Substitutions in a minibinder against Cys-tRNA(Pro)/Cys-tRNA(Cys) deacylase

The target was Cys-tRNA(Pro)/Cys-tRNA(Cys) deacylase from Mycobacteriales, or possibly one domain of it. The site consisted of an exposed β-strand and the surface beside it.

Target sequence: MSARTRAIAAAKSVEHAVLEYTASQDHFGEHSVAELGADPRGTLKTLVVSNTAQPREMALCCVPVAGHLSLKAAAKTLGWKKAQLAEPKKAEHATGYIVGGISPLGTLQKLPVLIDASVTPFPTIIVSAGQRGLSLELSPKDLAALAGAKFAEISTD

Starting minibinder, 66 residues: MSEELERELRRYFREWGFRETRARRVLAFLRAQREPVSVEVIQEGNTLRIEASRPGIKLEIVRNRR

Computed backbone of the complex, before any changes:
């Protein structure tokens, strides 16, 4: 297997691009969306949430970097009374990724995935590919199919 | 990015059946680069690979003919 990450391997069956960047010389994180020529409304961060009543129950929430995750909306969609951000080490154990590079694709444990519905009009969107500075770009439909994801209104400005 | 490079890439996009939105996204990446970018187009049988890179940033797209 020559794929660099499990997320990239998962995307091999669909049209995708691999984007790679570093902050070593010029820009420290804040310009990476602009340097990729990307729209921050179609560039997603992946957050791990847990059920407050049962913290081992977790889910992935993909929301635009331009916005914020609504824990209330995520909980409602998941059928939980309340959600919280998962403990980082538990999130890393479940996904097999490191915080800051978590991908909704190729996780070690099968977890529910929610994708913010605002991204559905985009022809392509960007998600982490399992390492900081490594991203995948693919259609929202393909991402949802690969991740077994549900679209929901889970982001706020 | 030069007009010649853009014209050549658009020819590849048409020949290999890139959707217009995907082709526009590749060009948007290239236009966003404020430093010189190396672009390689590699055709291996039914596979086209476009690699655009400079120190600190890289885009790779692979397209297969059906």
């Amino acid at each position: 297997m020559s794929a660099r990450t499990r997320a990239i391997a998962a995307a091999k069956s669909v049209e995708h691009a691999v984007l790679e960047y570093t902050a070593s010389q010029d820009h420290f994180g804040e310009h990476s969306v602009a340097e990729l020529g990307a729209d921050p409304r179609g560039t997603l961060k992946t957050l791990v949430v847990s059920n407050t009543a049962q913290p081992r129950e977790m889910a992935l929430c993909c929301v635009p970097v331009a916005g914020h995750l609504s824990l209330k909306a995520a909980a409602k969609t998941l059928g939980w009374k309340k959600a919280q951000l998962a403990e980082p080490k538990k999130a890393e154990h479940a996904t097999g990724y490191i915080v800051g590079g978590i991908s909704p694709l190729g996780t070690l444990q099968k977890l529910p995935v929610l994708i913010d519905a605002s991204v559905t009009p985009f022809p392509t969107i960007i998600v982490s590919a399992g390492q900081r500075g490594l991203s995948l770009e693919l259609s929202p439909k393909d991402l949802a199919a690969l991740a077994g994801a549900k679209f929901a209104e889970i982001s706020t400005d | 990015m030069s007009e010649e490079l853009e014209r050549e890439l658009r020819r590849y996009f048409r020949e290999w059946g890139f959707r217009e939105t995907r082709a526009r996204r590749v060009l948007a990446f290239l236009r966003a680069q404020r430093e010189p970018v190396s672009v390689e187009v590699i055709q291996e049988g039914n596979t086209l690979r476009i690699e655009a890179s400079r120190p600190g940033i890289k885009l790779e797209i692979v397209r297969n003919r059906r």

All structures here were computed, and every effect on binding was estimated from the modelled interface rather than measured.

At the start, the binder's third strand paired with the target strand running from H16 to Y21. Its second helix lay alongside, reaching target residues E15, L36, G37, P123, T124 and E137. Each mutant was made from the best design so far, the incumbent, and compared with it. A substitution was carried forward only if its mutant became the incumbent.

1. E60R, in the binder's third strand, was predicted to weaken binding. The glutamate had shared a backbone hydrogen bond with target V18. Arginine instead formed a salt bridge with target E20 but came near the positive charge of target R4. The binder shifted, and its F29 lost contact with target L19. Repulsion and disturbed strand pairing may have outweighed the new attraction.

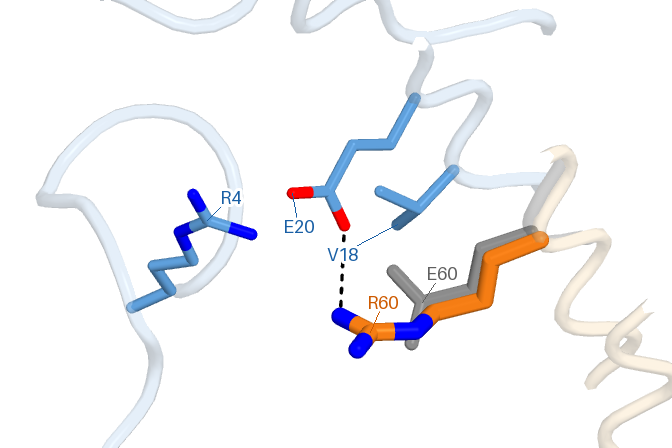
E60R near target R4, V18 and E20 (blue), with the old side chain in gray, the new one in orange and the old binder laid onto the new pose. These views use one predicted model apiece and draw its polar contacts as dashes; the text counts only contacts that most of the models share.

2. R25H, in the second helix, was predicted to be severely damaging. Arginine had hydrogen-bonded to the backbone of target L36 and G37 and formed a salt bridge with target E137. The mutant could not be placed reliably on the target. Histidine, shorter and mostly uncharged, probably could not span these partners.

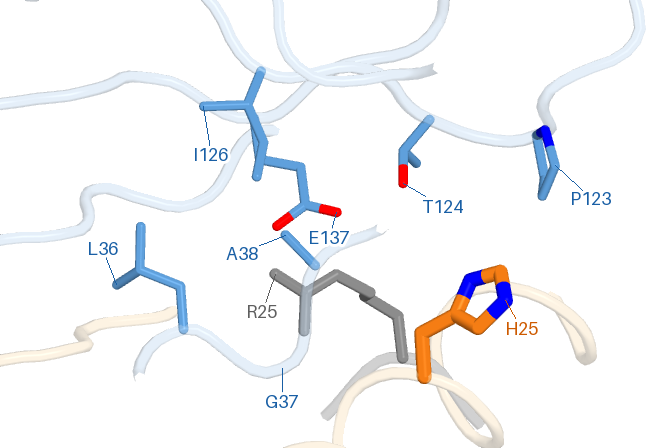
R25H laid onto the earlier design's pose, with target residues including L36, G37, T124 and E137.

3. L59Q, in the third strand, was predicted to weaken binding greatly. Leucine had rested against target L19, whereas the mutant yielded no dependable model of the complex. A polar amide likely suited this hydrophobic spot poorly, since burying it sacrifices hydrogen bonds to water.

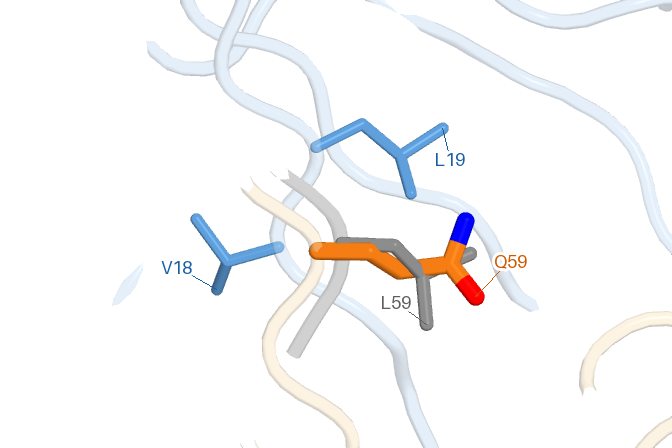
L59Q beside target V18 and L19.

4. For A32R, in the second helix, the prediction was weaker binding. Alanine had grazed target A34, E35 and G37, while arginine only brushed E35. Binder R22 and V62 gained contacts with target H16, but binder Q33 and I57 lost theirs with target E35. The larger side chain may have unsettled that edge of the interface.

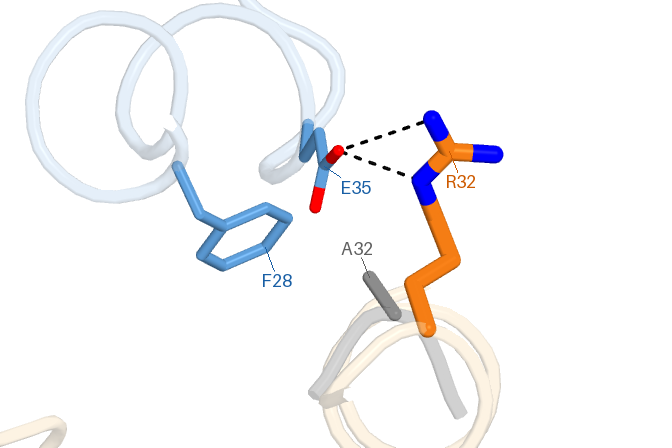
A32R with target F28 and E35, the old binder superimposed on the new pose.

5. K58L, in the third strand, was predicted to be highly damaging. Lysine had made a backbone hydrogen bond with target E20, and the mutant had no trustworthy bound position. Leucine could in principle make the same bond, so that contact alone did not explain the result.

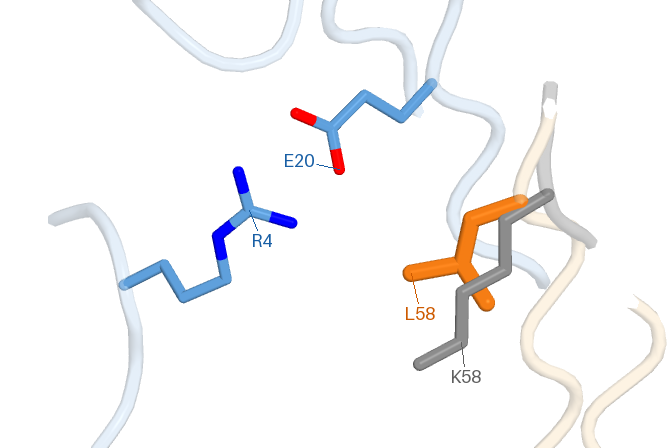
K58L near target R4 and E20.

6. G56R, in the loop before the third strand, was predicted to weaken binding sharply. The backbone hydrogen bond with target T22 survived, and binder R22 gained a salt bridge with target E137, but binder I61 lost its packing against target A17. Glycine allows backbone angles that other residues resist, so arginine may have strained the loop.

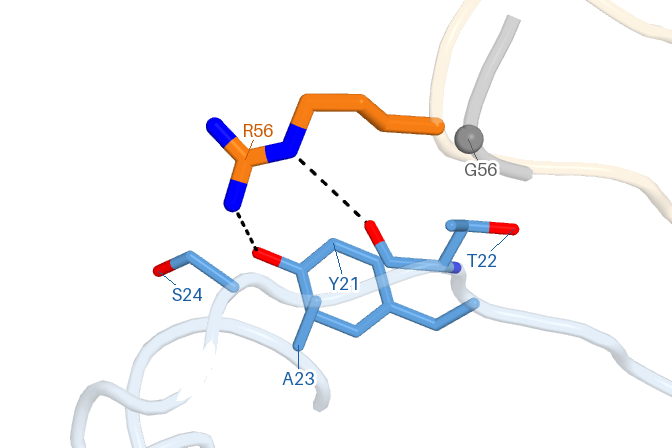
G56R alongside target Y21, T22, A23 and S24.

7. V26F, in the second helix, was predicted to strengthen binding greatly, and this mutant became the incumbent. Neither side chain touched the target consistently. Elsewhere, binder F18 and R19 settled against target E15, with R19 adding a backbone hydrogen bond, while binder R25 and F29 gave up some contacts. The effect thus appeared indirect: the larger ring may have repacked the binder and brought that loop to the target.

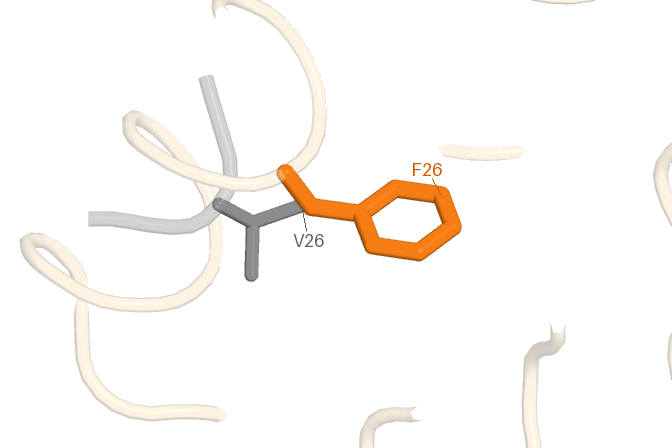
V26F, with no target residue close enough to be drawn.

8. L59R, in the third strand, was predicted to be very damaging. In the incumbent, this leucine touched target L19 and L36, and with arginine no convincing complex emerged. Together with L59Q, this suggested that the patch needed a nonpolar partner.

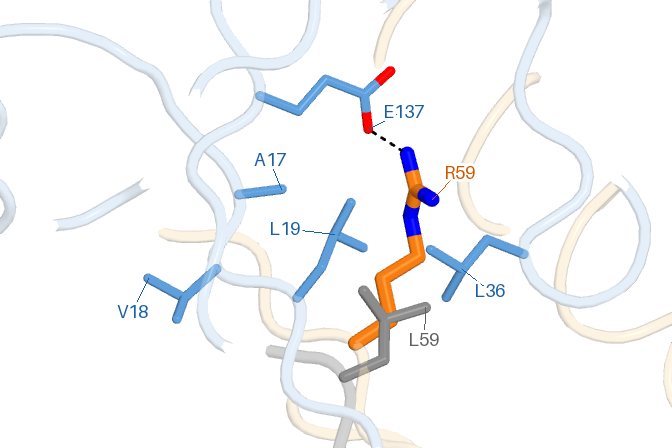
L59R among target A17, V18, L19, L36 and E137.

9. R22L, in the second helix, was predicted to be advantageous and joined V26F in the incumbent. Arginine had formed salt bridges with target E15 and E137. Leucine gave these up, kept the packing against target E15 and H16, and extended it to T124 and E137. Binder R19 meanwhile gained a salt bridge with target E15. Closer nonpolar packing, with a neighbor supplying the charge, may have been worth more than the original ion pairs.

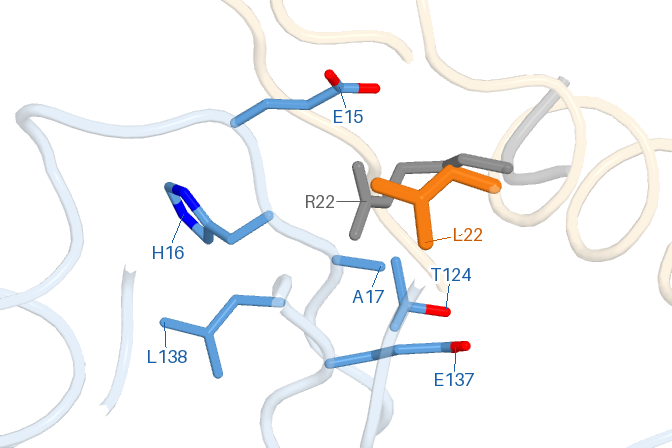
R22L with target residues including E15, H16, T124 and E137.

10. R54K, in the second strand, left predicted binding essentially unchanged. The arginine's initial salt bridge with target E35 was already absent from the incumbent, and lysine found no lasting partner either. There was apparently little to lose.

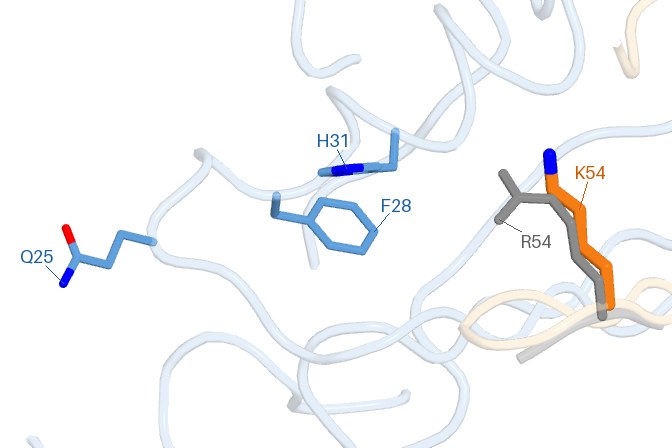
R54K with target Q25, F28 and H31.

11. F18N, in the loop before the second helix, was predicted to weaken binding substantially. Phenylalanine had lain against target E15, but asparagine held no stable contact. The binder moved, and although its N64 reached target E15, its R19 lost the packing, hydrogen bond and salt bridge there. The ring had probably braced the whole loop.

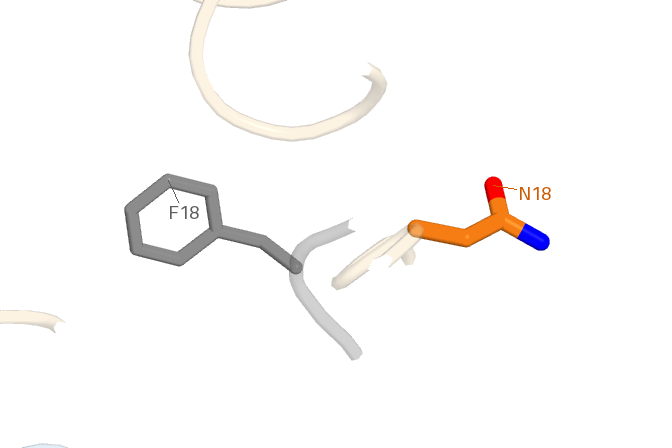
F18N, with the old binder laid onto the new pose and no target residue near enough to show.

12. E60V, in the third strand, was predicted to be tolerated, without displacing the incumbent. Valine kept the backbone hydrogen bond with target V18 but lost the packing against it, while binder F29 regained target L19. Read beside E60R, this suggested that the negative charge was dispensable and that arginine had brought a problem of its own.

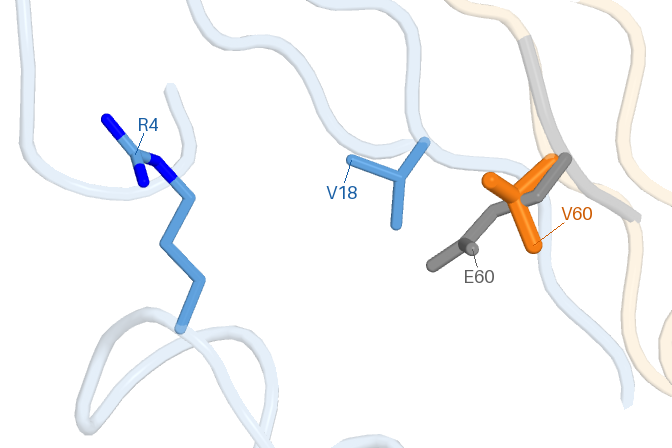
E60V next to target R4 and V18.

13. With A32S, in the second helix, predicted binding stayed about level. Alanine and serine both only skimmed target L36. Given the earlier A32R result, small size may have mattered more than polarity here.

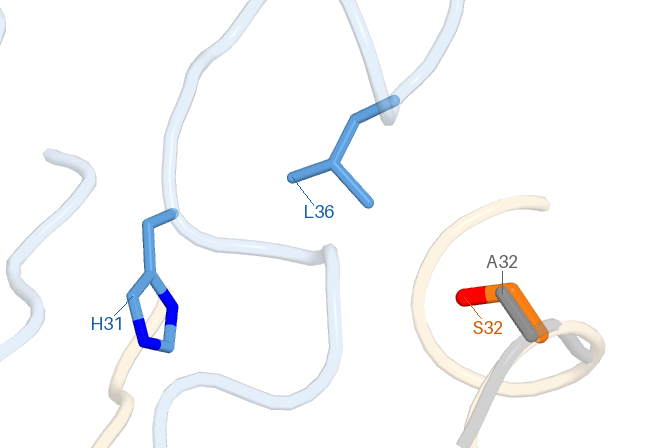
A32S near target H31 and L36.

14. E3R, in the first helix, was predicted to be neutral. Neither residue engaged the target steadily, which likely explained why reversing the charge mattered so little. New packing of binder R25 against target L36 and binder K58 against target M1 brought no clear benefit.

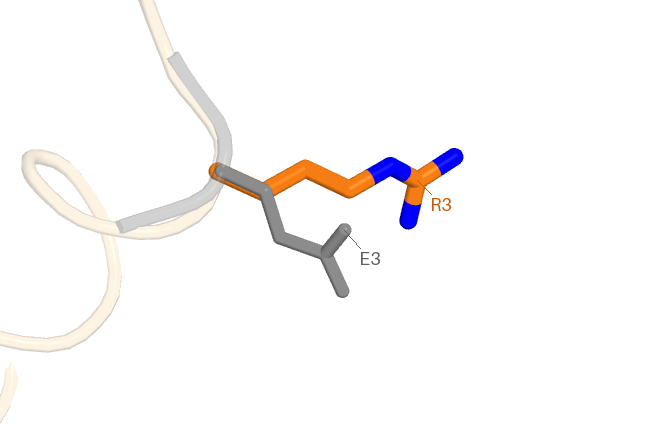
E3R, with no target residue within drawing distance.

15. T21S, in the second helix, was predicted to be tolerated but offered no advantage. Like threonine, serine touched target P123 and hydrogen-bonded to target T124. Both carry a hydroxyl group, and threonine's extra methyl seemed unnecessary.

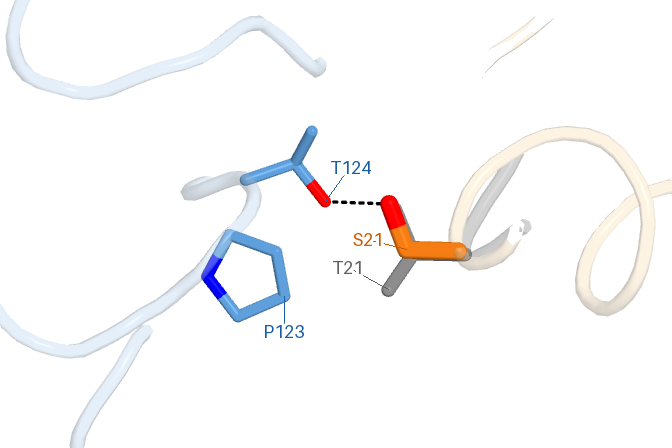
T21S beside target P123 and T124.

16. V62I, in the third strand, was predicted neither to strengthen nor to weaken binding appreciably. Both residues packed against target H16 and shared a backbone hydrogen bond with it. Both are also β-branched and well suited to strands, which probably made them interchangeable.

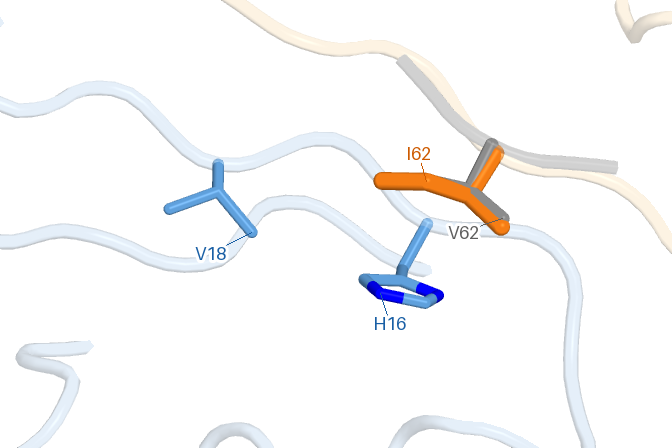
V62I beside target H16 and V18.

The best design overall was V26F+R22L. Its interface was modelled with confidence, and it was predicted to bind far more strongly than the starting minibinder.

Final sequence: MSEELERELRRYFREWGFRETLARRFLAFLRAQREPVSVEVIQEGNTLRIEASRPGIKLEIVRNRR

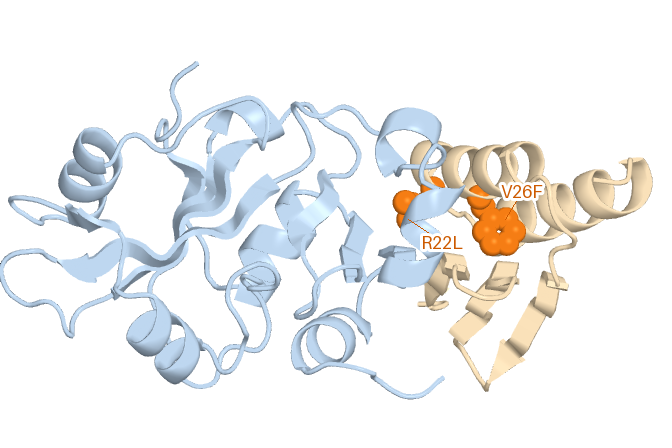
The whole final complex, with the target in pale blue, the binder in pale orange and the side chains of V26F+R22L as orange spheres.

Against this target, the predictions favored a binder that continued the exposed strand, with backbone hydrogen bonds from binder G56, K58, E60 and V62 to target T22, E20, V18 and H16, respectively. Nonpolar binder residues I57, L59 and I61 covered target Y21, L19 and A17. Along this stretch of the binder, glycine at 56, lysine at 58 and leucine at 59 were best retained, while 60 accepted valine and 62 accepted isoleucine.

Beside the strand, the predictions favored arginine at binder position 25 to reach target G37 and E137, leucine at 22 for packing, and either threonine or serine at 21. They also favored binder F18 and R19 against target E15, apparently supported from within by binder F26. The binder changes to avoid were a polar or charged residue at 59, histidine at 25, asparagine at 18, leucine at 58, and arginine at 32, 56 or 60.